The target is a bacterial DUF1858 domain-containing protein.

Target sequence: MKITKDMVVEDVLSKYPETLDVFAKQGHCFGLLANPVARKSLAKLVTVETACKLHFIDLEKLLRELNEAVGKK

The site is a largely hydrophobic patch of helices and loops, and the binder is an antibody Fv.

Starting sequences: VH: QVQLVQSGAEVKKPGASVKVSCKASGYTFTDYWINWVRQAPRQGLEWMGMINPNDGETRYAQKFKDRVTMTRDTSTSTVYMELSSLRSEDTAVYYCARLVSWFNPDPGRSYWGQGTLVTVSS VL: DIVMTQTPLSLSVTPGQPASISCRSSESLVGTDGISLLYWYLHKPGQPPQLLIYLASFRASGVPDRFSGSGSGTDFTLKISRVEAEDVGVYYCMQILQTPFTFGGGTKVEIK

Predicted starting complex, target first:
Amino acid sequence: MKITKDMVVEDVLSKYPETLDVFAKQGHCFGLLANPVARKSLAKLVTVETACKLHFIDLEKLLRELNEAVGKK
Amino acid sequence: QVQLVQSGAEVKKPGASVKVSCKASGYTFTDYWINWVRQAPRQGLEWMGMINPNDGETRYAQKFKDRVTMTRDTSTSTVYMELSSLRSEDTAVYYCARLVSWFNPDPGRSYWGQGTLVTVSS
Amino acid sequence: DIVMTQTPLSLSVTPGQPASISCRSSESLVGTDGISLLYWYLHKPGQPPQLLIYLASFRASGVPDRFSGSGSGTDFTLKISRVEAEDVGVYYCMQILQTPFTFGGGTKVEIK
Repeated sequence: MKITKDMVVEDVLSKYPETLDVFAKQGHCFGLLANPVARKSLAKLVTVETACKLHFIDLEKLLRELNEAVGKK
Repeated sequence: QVQLVQSGAEVKKPGASVKVSCKASGYTFTDYWINWVRQAPRQGLEWMGMINPNDGETRYAQKFKDRVTMTRDTSTSTVYMELSSLRSEDTAVYYCARLVSWFNPDPGRSYWGQGTLVTVSS
Repeated sequence: DIVMTQTPLSLSVTPGQPASISCRSSESLVGTDGISLLYWYLHKPGQPPQLLIYLASFRASGVPDRFSGSGSGTDFTLKISRVEAEDVGVYYCMQILQTPFTFGGGTKVEIK
């Protein structure tokens, strides 16, 4: 699995730009990650796990979808 | 401007139900969970539950699970909290609130409704 | 449920003097990223609660820099470097690690 719960959100987006669409599908507030200013803030600080807790998102489902998107590359 | 506007004060008898509304404006309604928090006289803040306006998913504190129902109407950008089988202990100010989300342009902001006083007396 | 314990129950402070409020959680609130899911609120009479600090140490928008939050895991502190008349109210910590979200019992701050 290329993407894990402990990876920082900005590192995931930088290494795998295709994951932006997967994040955006989780909810409307994740669509703000397409905004470079929003990405510069807490996305550099929090892991995928912490982002899920902050937004009440199913972590295992998100990780599965993120890794599927990267696997199609 | 983000704004949460609640319905007005209510006086109820024990055993009745109350339904408080919270109308949201100034942001994308479906992007943020809405929480309900109350404060009884001379007491602290107590979280009751929350609703995701996107899909209607709810999470309730166990204390209220059997008596509370939270719903939303996306066409009016309004959430509702209904509390049934009222007791005098339910006398409180009830708040709806949008908590901080670090993905929005103002990550250090939260927004609260003005509060709704519900008085339960015989 | 995660229990949040605040001390002291109340503070009476001379204007311009510092104040310090402690909050302890029954479970760790910190993740592997070092982020603690802990908020501080001020509840002034006649107003809704106001966010002061999010994620233990980040000041909310518009909050004066005399307010600071510190701590990680289970022990957290809110400090006011110089208490002003507008700071009167009840201060609450709140955890958002898991539902039900829970508040501390509150710390009343008054001017003497």

Numbering runs sequentially along each chain. The target's nonpolar L42, V46, L54 and F56 share the site with its polar H28, T47, T50, K53 and H55. All structures and binding effects here are computed, not measured.

## Heavy-chain W102->L, light-chain L97->Y

Heavy-chain W102, in CDR-H3, lies among target V9, L42, A43, V46, A51 and L54 and hydrogen-bonds to H55. Light-chain L97, in CDR-L3, touches target K53. Together, W102->L and L97->Y make predicted binding stronger, and this mutant becomes the incumbent.

The tyrosine stays on K53. The leucine gives up V9, A43 and the hydrogen bond, while heavy-chain F103 gains target V9, A43 and A51. A smaller neighbour may let F103 settle in, though neither mutation is tested alone.

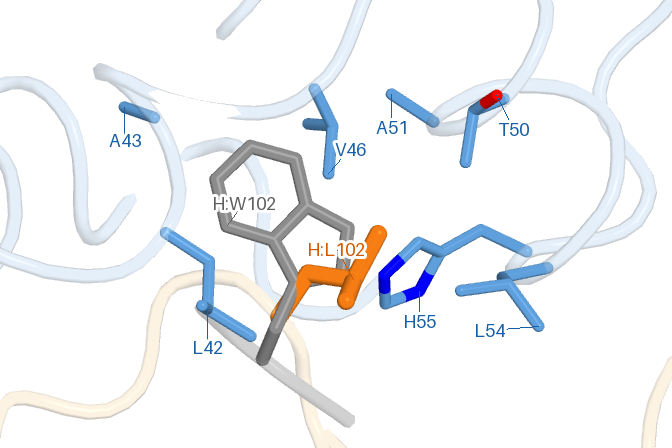
Heavy-chain W102->L, with the old side chain gray, the new one orange, and target residues including L42, V46 and H55 blue. In every panel, a dashed line is a polar contact in that particular model; the text goes by what most predictions agree on, which may be fewer bonds.

## Heavy-chain R59->K

In the incumbent, R59 of CDR-H2 rests against target F56. Modelled against the target, R59->K shows no real change in affinity and is not kept. Lysine finds no stable contact, suggesting that this packing is worth little.

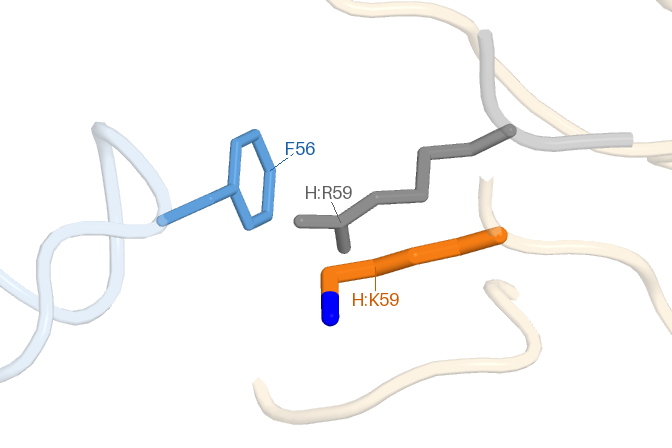
Heavy-chain R59->K beside target F56.

## Heavy-chain W33->Q, light-chain L55->W

Heavy-chain W33, in CDR-H1, touches target H28 and F56, and light-chain L55, in CDR-L2, touches target L42. Under W33->Q and L55->W, predicted binding is worse.

Glutamine keeps F56 and hydrogen-bonds to the target's H55 backbone, while the new tryptophan meets target L45 instead of L42. Heavy-chain F103 and P107 and light-chain F58 lose target A43, L42 and L45, respectively. Either mutation could be unsettling the packing.

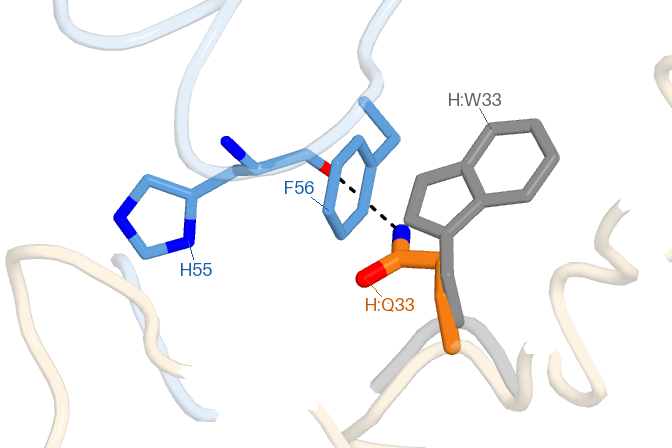
Heavy-chain W33->Q near target H55 and F56, with the old binder superposed on the new pose.

## Heavy-chain M50->L

M50, in CDR-H2, also contacts target F56. M50->L makes computed binding essentially no different, so methionine stays. Leucine holds the same contact, and either hydrophobic chain apparently suits the ring.

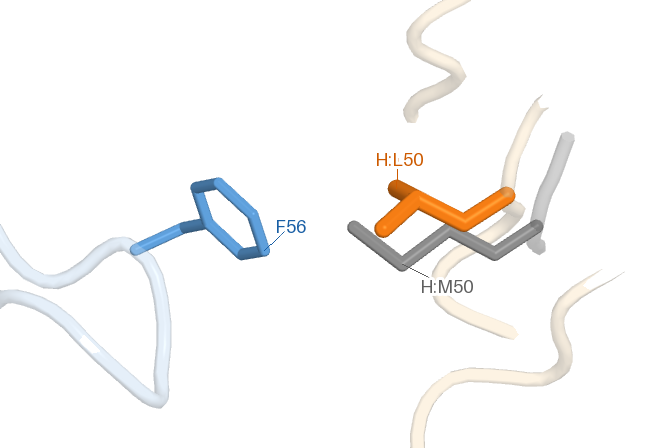
Heavy-chain M50->L beside target F56.

## Heavy-chain W33->H

This mutation changes only the tryptophan spanning target H28 and F56. The W33->H mutant shows no appreciable change in predicted affinity. Histidine retains F56, and heavy-chain N52 takes over H28, perhaps compensating for the smaller ring. The incumbent stands.

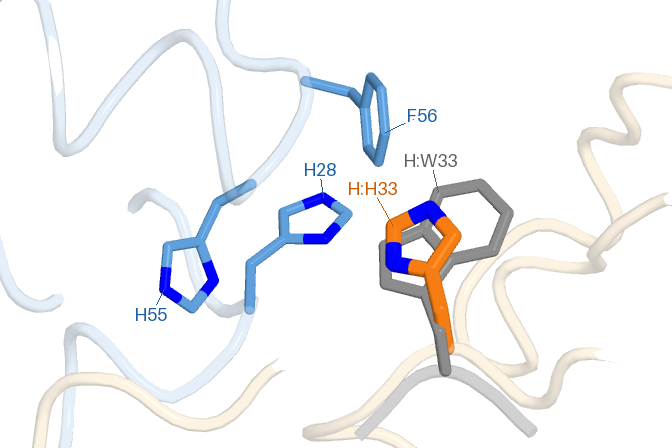
Heavy-chain W33->H with target H28, H55 and F56.

## Heavy-chain P107->L

P107, in CDR-H3, leans on target L42. Under P107->L, modelled binding is about the same, and proline stays. Leucine still reaches L42. Heavy-chain F103 trades target V9 and A51 for L32, and the light-chain Y97 backbone gains a hydrogen bond to target K53. These shifts may cancel.

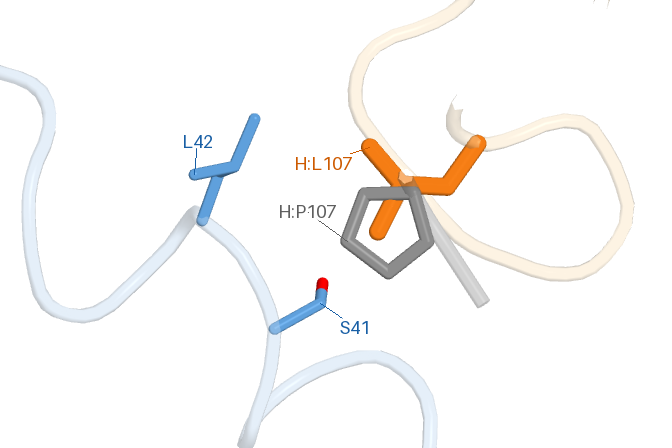
Heavy-chain P107->L near target S41 and L42.

## Heavy-chain F103->L and N104->D

In CDR-H3, F103 contacts target V9, C29, F30, L33, A43, V46 and A51, while N104 grazes target L32 and S41. F103->L with N104->D leaves predicted binding much as it was, and neither is kept.

Leucine meets target C29, L32, L33 and H55, and aspartate brushes L32. The contacts do not explain why losing so much aromatic packing costs so little.

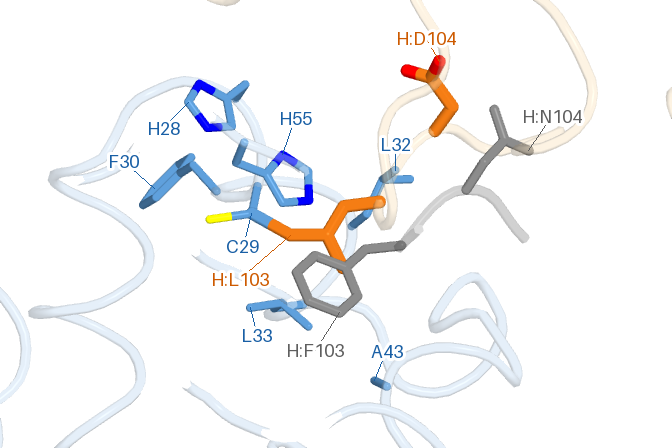
Heavy-chain F103->L and N104->D with target residues including C29, F30, L32 and L33.

## Light-chain D33->S and Y97->D

D33, in CDR-L1, sits against target V46 and T47, hydrogen-bonding to the T47 backbone and the T47 and T50 side chains. Y97 touches target K53. The mutant carrying D33->S and Y97->D shows a large loss in predicted affinity.

It cannot be placed reliably on the target, so its contacts are unknown. Serine probably cannot reproduce the carboxylate's hydrogen bonds, but losing the tyrosine may also matter.

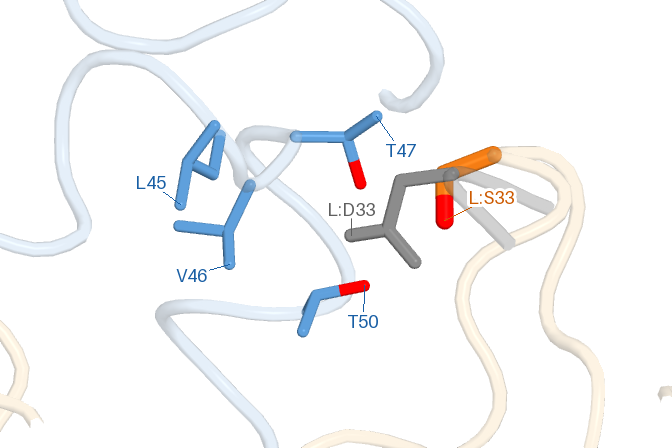
Light-chain D33->S with target L45, V46, T47 and T50.

## Light-chain F101->L

F101, in CDR-L3, meets the ring of target F56. Under F101->L, predicted binding is better, giving a new incumbent.

Leucine keeps F56. New hydrogen bonds join the heavy-chain D31 backbone to target H28, and heavy-chain W33 to the target's H55 backbone, although light-chain F58 loses target L45. Less bulk beside F56 plausibly lets the target sit more snugly against CDR-H1.

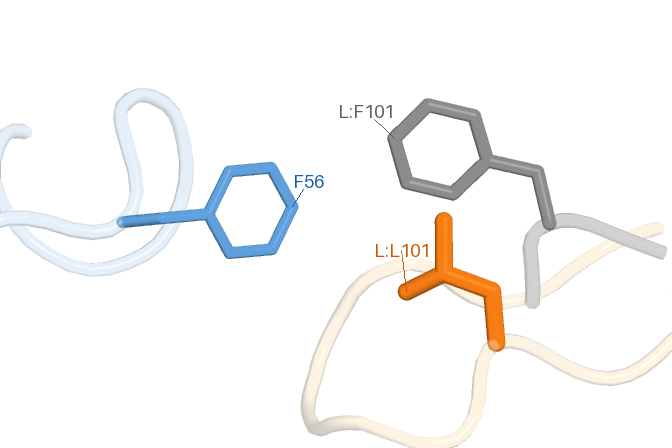
Light-chain F101->L beside target F56.

## Heavy-chain L102->V and N104->D

L102 now touches target L42, V46 and L54, and N104 touches target C29. L102->V with N104->D makes little difference to computed binding, so the incumbent stands.

Valine exchanges V46 for target H55, and aspartate only skims target L32 and S41. Heavy-chain D31 picks up C29 but loses its backbone hydrogen bond to target H28. A smaller aliphatic residue seems tolerable, at least in this pairing.

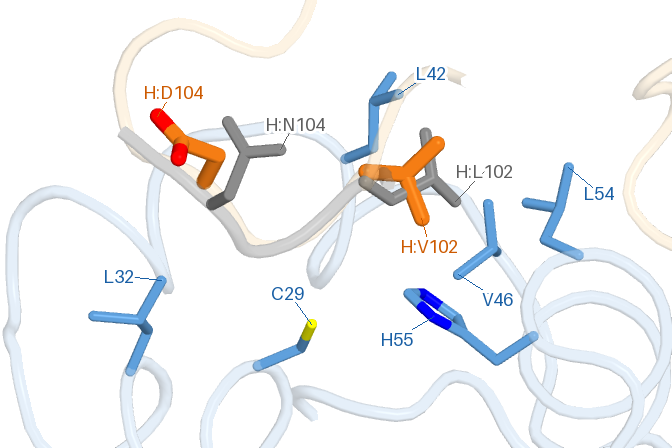
Heavy-chain L102->V and N104->D with target residues including C29, L32, L42 and L54.

## Heavy-chain R59->F

In this incumbent, R59 both lies against target F56 and hydrogen-bonds to its backbone. Modelled against the target, R59->F loses affinity.

Phenylalanine makes no lasting contact, and the heavy-chain D31 backbone loses its bond to target H28, though light-chain F58 regains target L45. Lysine also lacked contact, harmlessly, in an earlier background, so the position may prefer a flexible, positively charged residue.

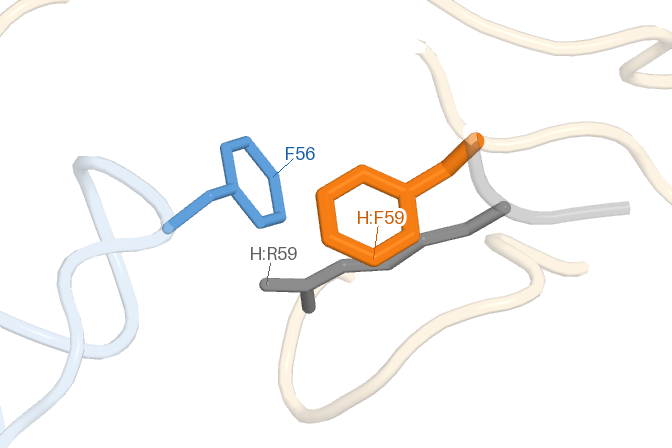
Heavy-chain R59->F beside target F56.

## Heavy-chain W33->Y

W33 now hydrogen-bonds to the target's H55 backbone as well as touching H28 and F56. Under W33->Y, predicted binding is worse. Tyrosine preserves the packing but not the bond, probably because its hydroxyl cannot stand in for the indole NH. Histidine was tolerated, but in an incumbent with no such bond to lose.

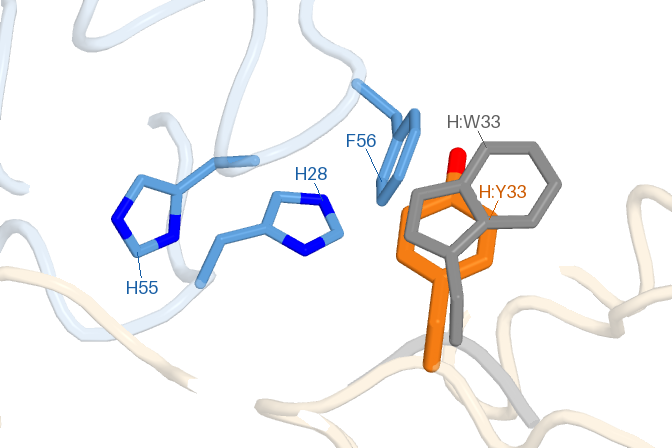
Heavy-chain W33->Y with target H28, H55 and F56.

## Light-chain T32->E

T32, in CDR-L1, hydrogen-bonds to target D6. T32->E leaves expected binding about the same and is not kept. Glutamate touches D6 without the bond, while heavy-chain S101 gains one to the target's H28 backbone, which may offset bringing two acids together.

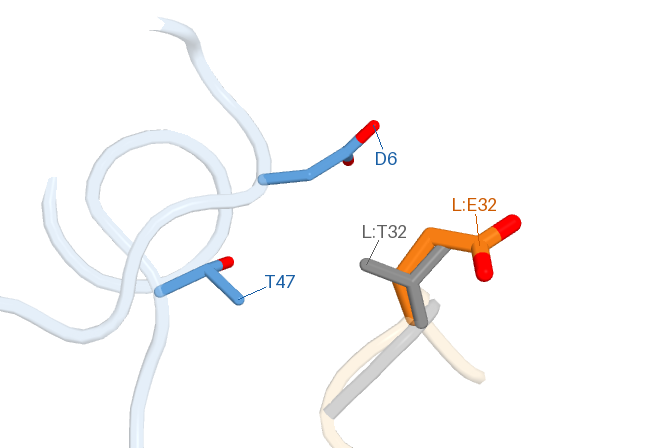
Light-chain T32->E near target D6 and T47.

## Heavy-chain N104->E

N104 rests on target C29. The N104->E mutant shows a gain in predicted affinity and becomes the incumbent.

Glutamate lies against target L32 instead. Aspartate carries the same charge but only grazed L32, so reach may be what helps, although aspartate was never tried alone.

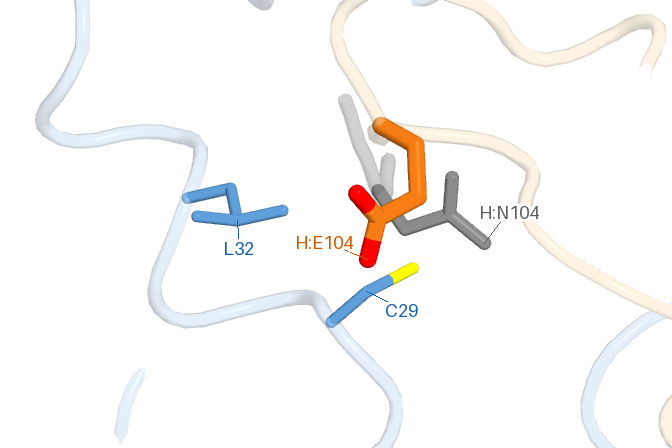
Heavy-chain N104->E near target C29 and L32.

## Light-chain D33->Y

D33 still contacts target V46 and hydrogen-bonds to T47 and T50. Under D33->Y, predicted binding is far worse, and no trustworthy model of the complex emerges. A bulky ring presumably cannot replace a compact carboxylate accepting bonds from a backbone amide and threonine hydroxyls, which also fits the serine-containing mutant.

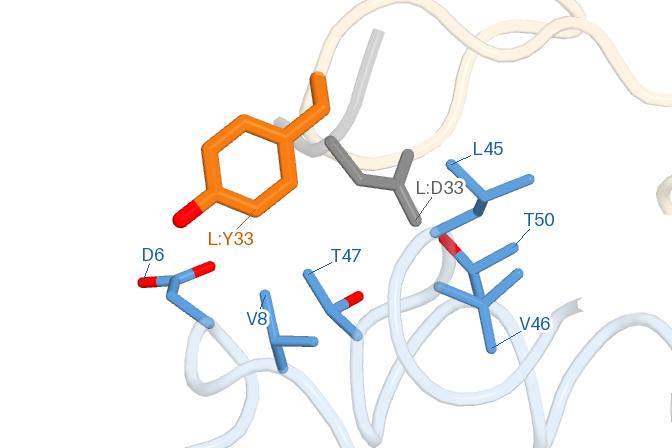
Light-chain D33->Y with target residues including V46, T47 and T50.

## What the target wants

The best design carries heavy-chain W102->L and N104->E with light-chain L97->Y and F101->L. It is predicted to bind far better than the start, with moderate confidence in the modelled interface.

Final sequences: VH: QVQLVQSGAEVKKPGASVKVSCKASGYTFTDYWINWVRQAPRQGLEWMGMINPNDGETRYAQKFKDRVTMTRDTSTSTVYMELSSLRSEDTAVYYCARLVSLFEPDPGRSYWGQGTLVTVSS VL: DIVMTQTPLSLSVTPGQPASISCRSSESLVGTDGISLLYWYLHKPGQPPQLLIYLASFRASGVPDRFSGSGSGTDFTLKISRVEAEDVGVYYCMQIYQTPLTFGGGTKVEIK

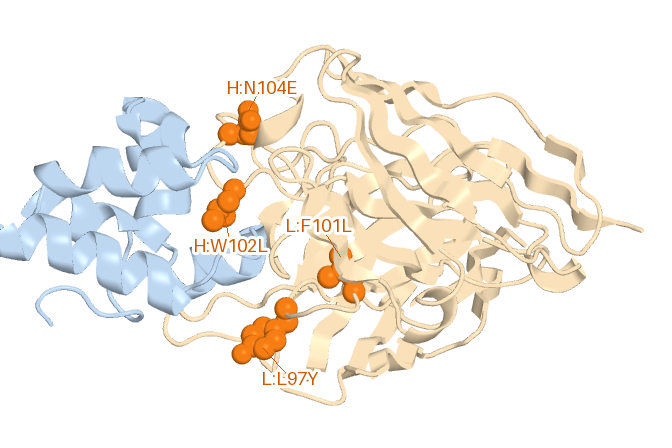
The final complex, with the target pale blue, the binder pale orange, and side chains that differ from the start as orange spheres.

The predictions favor a hydrophobic CDR-H3 against the target's helices. Heavy-chain L102 covers target L42, V46 and L54, heavy-chain F103 reaches target V9, F30 and L33, and the long heavy-chain E104 extends to target L32. Around target F56, they favor leucine at light-chain 101, methionine or leucine at heavy-chain 50, a hydrogen-bonding tryptophan at heavy-chain 33, and a basic residue at heavy-chain 59.

Above all, they favor keeping light-chain D33 against target T47 and T50, since both mutants lacking it fare far worse. They also argue against tyrosine at heavy-chain 33 and phenylalanine at heavy-chain 59. At this site, fit and hydrogen-bond geometry appear to count for more than aromatic bulk.